Reading substitutions in a nanobody designed against 5-hydroxyisourate hydrolase

The target is 5-hydroxyisourate hydrolase from Actinomycetota, and the binder is a nanobody of 116 residues. All structures and outcomes here are computed, with nothing measured in an assay.

Target sequence: MSKLSTHILNTSNGLPAAGVKVTYRANGVIVASALTNSDGRVENLLNGAALTTGKHTLTFEVSGYFAAQEQESFFSDINVDFLVNDLNRNYHVPLLLSPFSFTTYRGS

Starting design: QLQLVESGGGLVQAGGSMRLSCAASGSISDSFTGWHRQAPGKQRELVAAIFLGFIHYDDSVKGRFTISRDNTKNTVYLQMNSLKVEDTAVYYCARRSMGPSKGHYWGQGTQVTVSS

Predicted complex (target, then binder):
Amino acid sequence: MSKLSTHILNTSNGLPAAGVKVTYRANGVIVASALTNSDGRVENLLNGAALTTGKHTLTFEVSGYFAAQEQESFFSDINVDFLVNDLNRNYHVPLLLSPFSFTTYRGS
Amino acid sequence: QLQLVESGGGLVQAGGSMRLSCAASGSISDSFTGWHRQAPGKQRELVAAIFLGFIHYDDSVKGRFTISRDNTKNTVYLQMNSLKVEDTAVYYCARRSMGPSKGHYWGQGTQVTVSS
């Protein structure tokens, strides 16, 4: 069974970002919403659904996280659109997060 | 199991330079690798980190410290220039997996002492 996972690391302090709400949409339809765990992860956002081809979106609601850290931040929500063309693999979409910048990529 | 070994610490005069090395027993190419330090009575703080094309420095060390890596040797370096007495601390190398598998590893630490 394929998995879709994410991992958020706060790069300003080197610690995982726990308690961040992540919403997954497939072709515009909400599939799941979950909070990152104590290691900053959501291990599978498919929530029992089969992986489909097309446009996928992760939305990271980061403003509450930065407020709880007492950090000023530029961001409210971060949206990452990506394409799924291979249904026979797992997808991992990490977020390197700081108050005024982020980096994301397709993980191994 | 992955091991991290720091080396290169010691005593140095203020204004001097020192290079720390963090050798890993396995690949570090897909890991967020960082140098942290802990001064007496203080909490451990991130000093510098490297992952893929991303490099981060704490504001207190920008322009003085440089982090780099050699993936063929599984080693991350911290070049420390223009050292100040306040840089005195135990320096730890840490590796955190950025892949789907969990993993967070620390070395044993190396002492850096900067004398005036």

Numbering runs sequentially along each chain and follows no antibody scheme. In the starting model, the nanobody's CDR3 loop hydrogen-bonds to target Arg41 and His92 through backbone contacts at positions 97 to 100. Its Met98 rests on target His7, Leu9 and Leu96, and its Arg96 pairs with target Asp39. Phe32 of CDR1 covers target Leu9 and Thr11, while Phe51 of CDR2 lies against target Leu96 and Tyr105. Binder Leu46, Leu52, Phe54 and His56 add further packing.

Each trial is built on and compared with the reference, the best design so far, which at first is the starting design.

1. R96V improves predicted affinity for the target. In CDR3, Arg96 lies against target His7, Leu9 and Pro16 and forms a salt bridge with Asp39, whereas valine keeps only Leu9. Lost contacts alone do not explain a gain. Possibly a compact hydrophobic residue suits the surface around target Leu9 better than a flexible, charged one that is costly to pull out of water. R96V joins the reference.

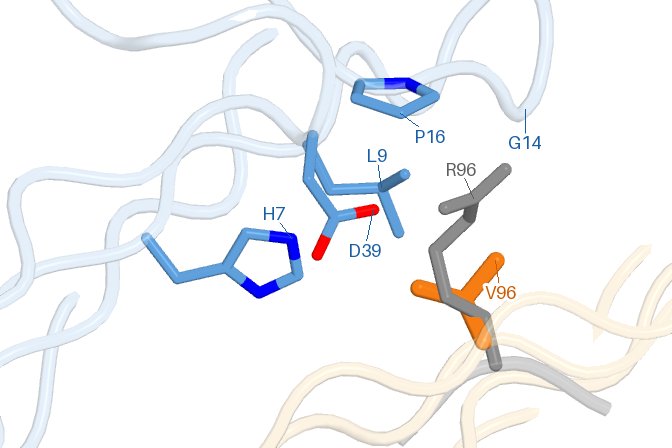
R96V near target His7, Leu9, Pro16 and Asp39, with the old side chain gray, the new one orange and target residues blue. Only one of the repeated predictions is pictured each time, with dashes for its possible hydrogen bonds; the text goes by what most predictions agree on, which may be fewer bonds.

2. The predicted consequence of F51L/G99Y is greatly weakened binding. In the reference, binder Phe51 touches target Leu96 and Tyr105, and binder Gly99 makes backbone hydrogen bonds to target Arg41 and His92. The variant cannot be placed reliably on the target, so its contacts are unknown and neither substitution can be blamed alone. The reference stays.

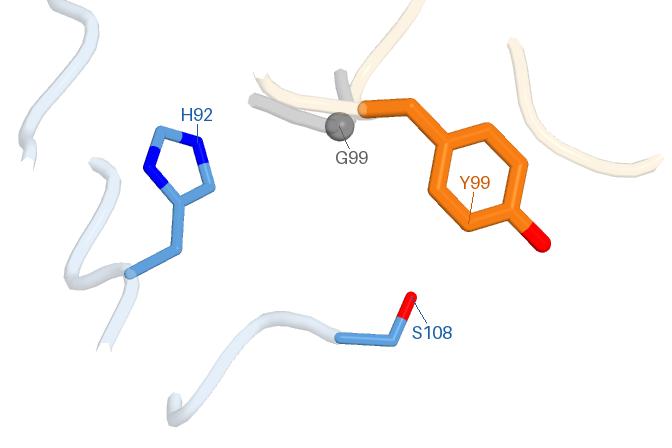
G99Y near target His92 and Ser108.

3. The F51L variant looks, in the model, like a worse binder than the reference. Leucine in CDR2 still reaches target Leu96 but loses Tyr105, although framework His36 picks up target Gly14. An aromatic ring probably fits against the target's tyrosine better than a branched aliphatic chain. The drop is smaller than in trial 2, suggesting that G99Y adds harm there. Phe51 is retained.

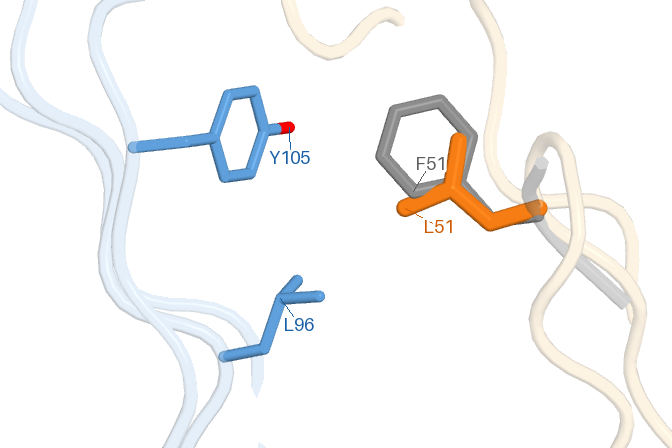
F51L beside target Leu96 and Tyr105.

4. K102G/H104T, within CDR3, is predicted to favor binding strongly. Lys102 only grazes target Asp39 and Arg41, while Gly102 makes a backbone hydrogen bond to Arg41. Thr104 has less contact with target Pro16 than His104 does, but binder Val96 now reaches that proline. Binder Phe32 also gains target Gly14, and framework Trp106 gains target Leu15. Smaller side chains may let the loop settle closer, though the credit cannot be divided between them. Both join R96V in the reference.

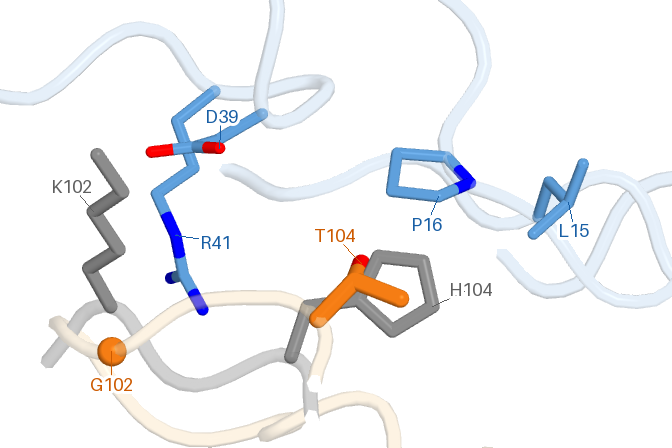
K102G/H104T near target Leu15, Pro16, Asp39 and Arg41.

5. For F32M/F51I, the computed call is worse. Met32 keeps the contacts of Phe32 with target Leu9, Thr11 and Gly14 and adds Leu15, while Ile51 holds target Leu96 but loses Tyr105. Binder His36, Leu52 and His56 gain packing, but binder Phe54 leaves target Thr11 and binder Met98 leaves target His7 and Leu9. Removing both rings seems to rearrange the interface unfavorably, and the pair is dropped.

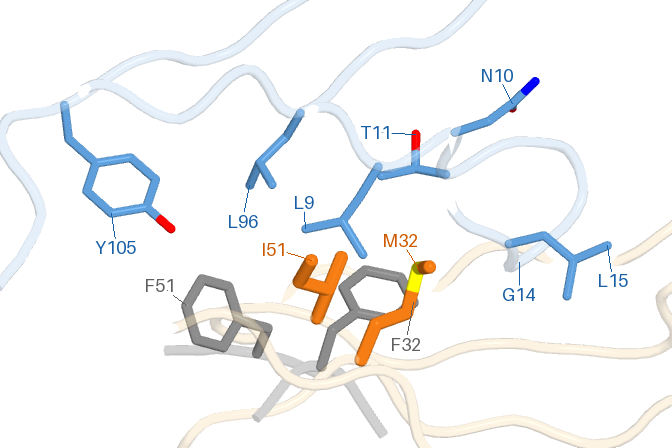
F32M/F51I near target Leu9, Thr11, Gly14, Leu15, Leu96 and Tyr105.

6. Here G99S is examined, and modelled binding is diminished by it. Serine keeps the backbone hydrogen bond to target Arg41 but loses the one to His92, and nearby binder Ser101 loses its own bond to target Arg41. Glycine allows backbone angles and close approaches that other residues resist, which this part of CDR3 may need. Gly99 stays.

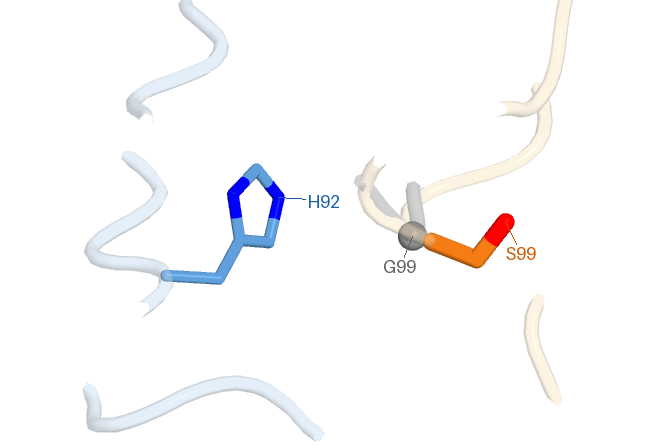
G99S beside target His92.

7. S101T leaves predicted affinity about as it is. Both residues make a backbone hydrogen bond from CDR3 to target Arg41, so there appears to be room for threonine's extra methyl group but no reward for it. The reference keeps Ser101.

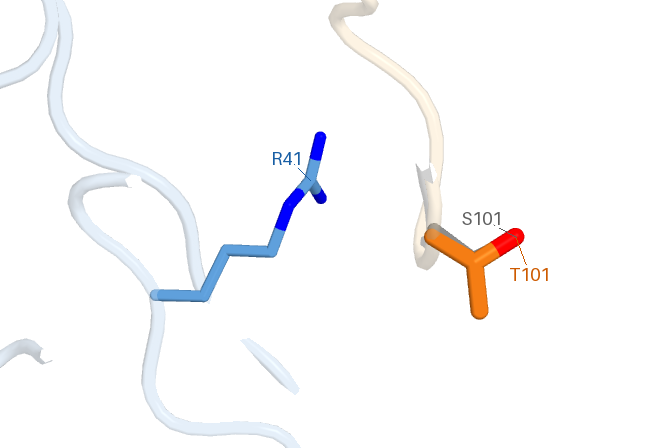
S101T beside target Arg41.

8. The expected consequence of S97D is weakened binding. An acidic residue in CDR3 near target Arg41 might seem attractive, yet Asp97 only keeps the existing backbone hydrogen bond and forms no salt bridge. Binder Ser101 also loses its bond to that arginine. The carboxylate may disturb the loop without finding a partner, and it is not adopted.

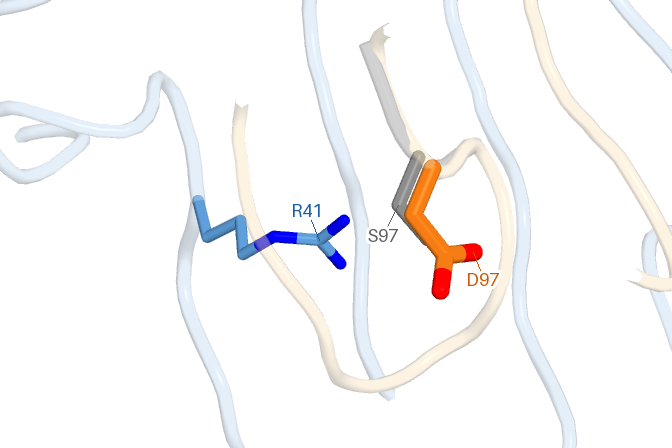
S97D beside target Arg41.

9. The M98V/G99E variant is modelled as a far worse binder than the reference. Val98 keeps the backbone hydrogen bond to target His92 but lacks methionine's packing against His7 and Leu9. Glu99 bonds to target Arg41 but no longer to His92, and binder Ser101 loses its bond to target Arg41. Packing and hydrogen bonding suffer together, so the blame cannot be assigned to one substitution. Neither is kept.

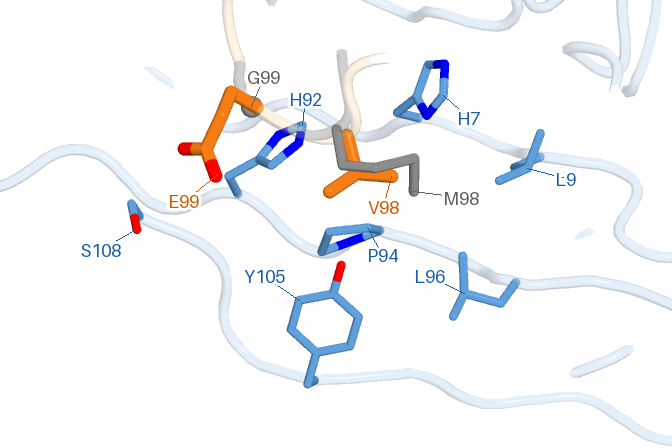
M98V/G99E near target His7, Leu9, His92, Pro94 and Leu96.

10. F32L, within CDR1, is predicted to disfavor binding strongly. Phe32 spans target Leu9, Thr11 and Gly14, while leucine reaches only Leu9. Hydrophobic character alone appears insufficient here, and the broad, flat ring probably supplies the coverage. Phe32 remains.

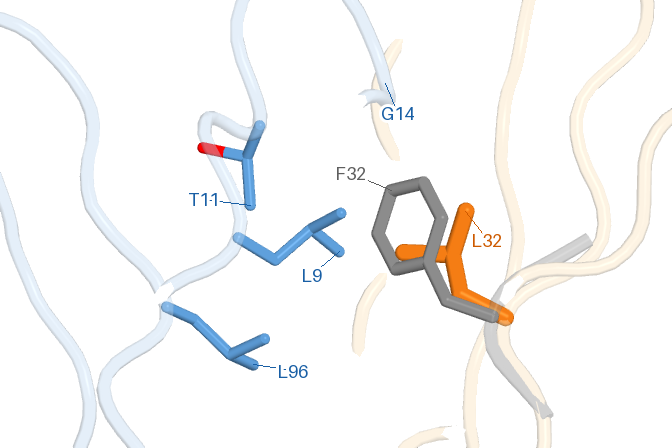
F32L near target Leu9, Thr11, Gly14 and Leu96.

11. For G102W, the computed call is far worse. The backbone hydrogen bond to target Arg41 disappears, and tryptophan merely brushes that residue and Asp39. Further along CDR3, Gly99 loses its hydrogen bond to target His92 and Pro100 loses its packing there. The bulky ring likely displaces the loop, so Gly102 stays.

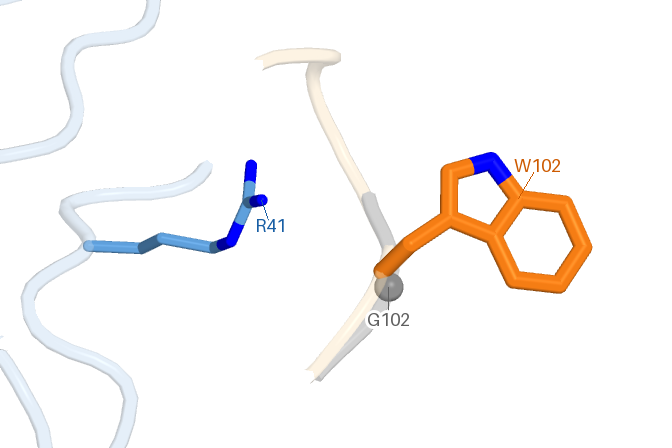
G102W beside target Arg41.

12. Here S101D/G102K is examined, and predicted binding is diminished. Both positions give up their backbone hydrogen bonds to target Arg41, and Asp101 finds no lasting contact. Lys102 leans on target Arg41 and forms a salt bridge with Glu43, while binder Gly103 bonds to target Asp39 and binder Phe54 reaches target Leu96. However, binder Met98 and Gly99 lose their bonds to target His92, and Met98 leaves target Leu9. The new contacts apparently do not repay these losses, and the reference stands.

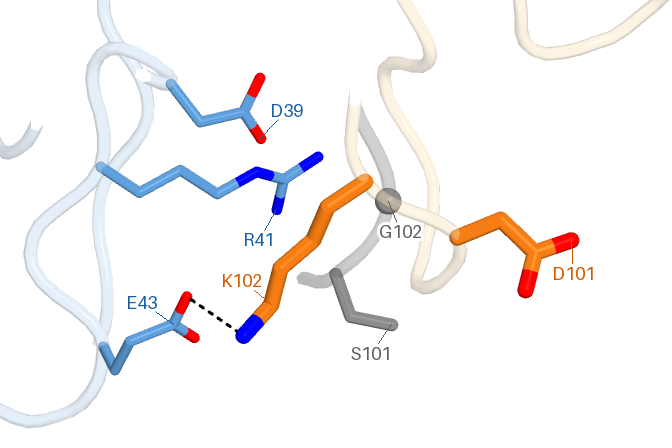
S101D/G102K near target Asp39, Arg41 and Glu43.

13. F51I sharply weakens predicted affinity. Like leucine, isoleucine keeps target Leu96 and loses Tyr105. Neighboring binder Leu52 picks up that tyrosine, but binder Phe54 leaves target Thr11 and binder Val96 leaves target Pro16. This supports the inference that the ring at position 51 helps seat the nanobody, and Phe51 is kept.

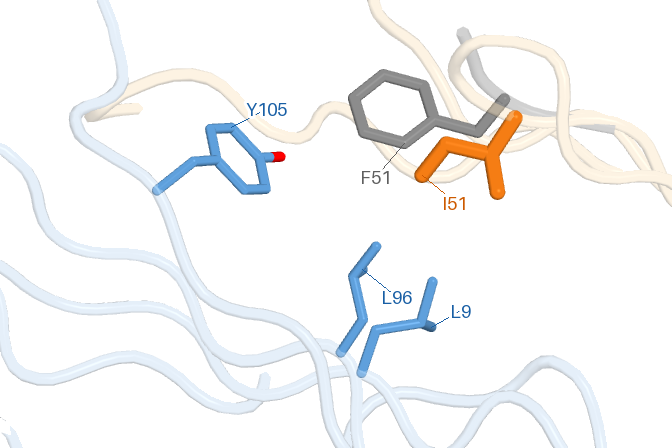
F51I near target Leu9, Leu96 and Tyr105.

14. The modelled consequence of S97N/M98S is weakened binding. Asn97 and Ser98 keep their backbone hydrogen bonds to target Arg41 and His92, respectively, but the short, polar serine does not replace methionine against target His7 and Leu9. Binder Ser101 loses its bond to target Arg41, while framework His36 gains target Gly14. Lost packing is a plausible cause, though S97N may contribute. Neither is carried forward.

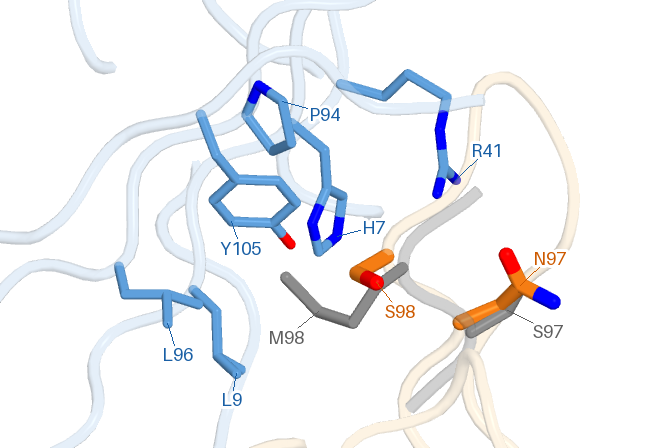
S97N/M98S near target His7, Leu9, Arg41 and Leu96.

15. The F32M variant looks, by prediction, like a far worse binder than the reference. Methionine touches target Leu9 and Gly14 but misses Thr11, and binder Ser97 gains a backbone hydrogen bond to target His7. A flexible chain seems a poor substitute for the ring. F32M and F51I each fare worse alone than together in trial 5, so their effects do not simply add, which the contacts do not fully explain. The reference is unchanged.

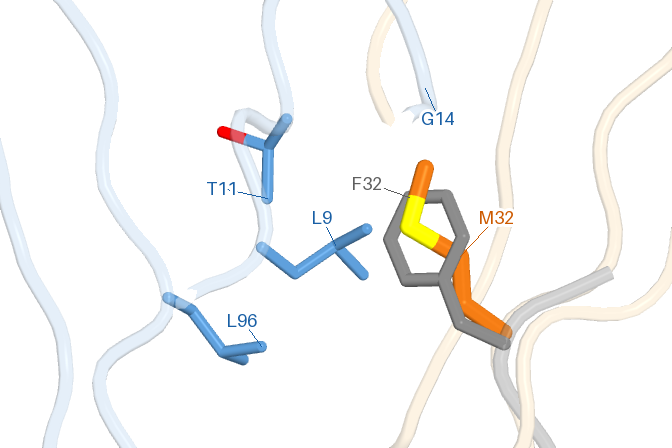
F32M near target Leu9, Thr11, Gly14 and Leu96.

16. F32W, within CDR1, is predicted to disfavor binding. Tryptophan keeps target Leu9 and Thr11 and trades Gly14 for Leu96, while binder Val96 loses target Pro16. The penalty is milder than for F32L or F32M alone, suggesting that an aromatic ring suits this site but a larger one shifts the fit. Phe32 stays.

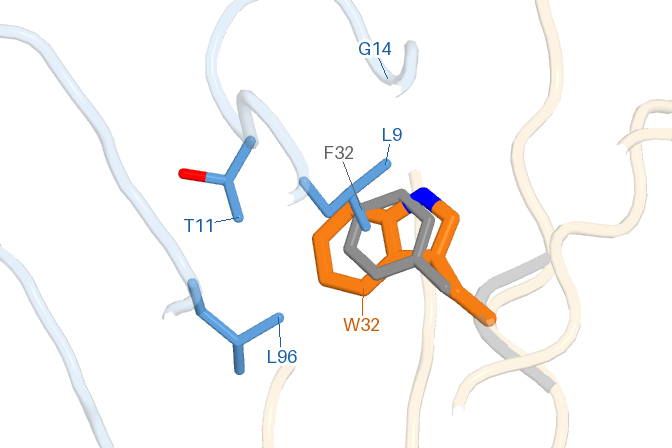
F32W near target Leu9, Thr11, Gly14 and Leu96.

The best design overall is the reference from trial 4, carrying R96V/K102G/H104T. It is predicted to bind far better than the start, with moderate confidence in the modelled interface.

Final design: QLQLVESGGGLVQAGGSMRLSCAASGSISDSFTGWHRQAPGKQRELVAAIFLGFIHYDDSVKGRFTISRDNTKNTVYLQMNSLKVEDTAVYYCARVSMGPSGGTYWGQGTQVTVSS

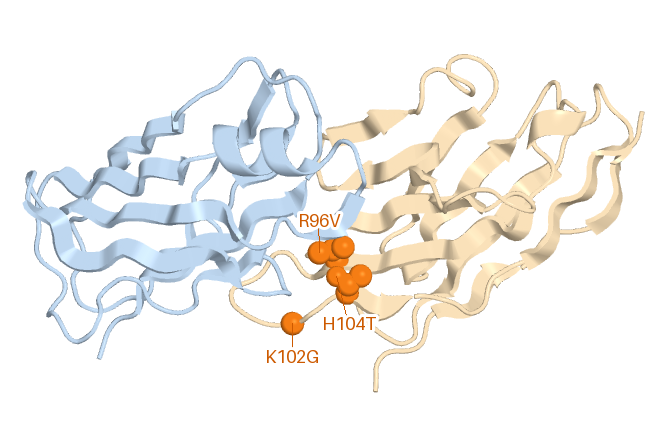
The whole final complex, with the target pale blue, the binder pale orange and the side chains of R96V/K102G/H104T as orange spheres.

Against this target, the predictions favor two phenylalanines on the binder: Phe32 over target Leu9, Thr11 and Gly14, and Phe51 against target Leu96 and Tyr105. They also favor a CDR3 that makes backbone hydrogen bonds to target Arg41 and His92, with glycine at 99 and 102, serine at 97, and serine or threonine at 101. Compact, hydrophobic Val96 on the binder suits target Leu9 and Pro16. Binder Met98, reaching target His7 and Leu9, and binder Thr104 appear useful too, although neither position is tested alone.

The predictions argue against aliphatic replacements for either phenylalanine, a larger ring at 32, and added side chains at the two glycines. They also discourage charged substitutions across binder positions 97 to 102, where even a variant with a new salt bridge fares worse as backbone hydrogen bonds are lost.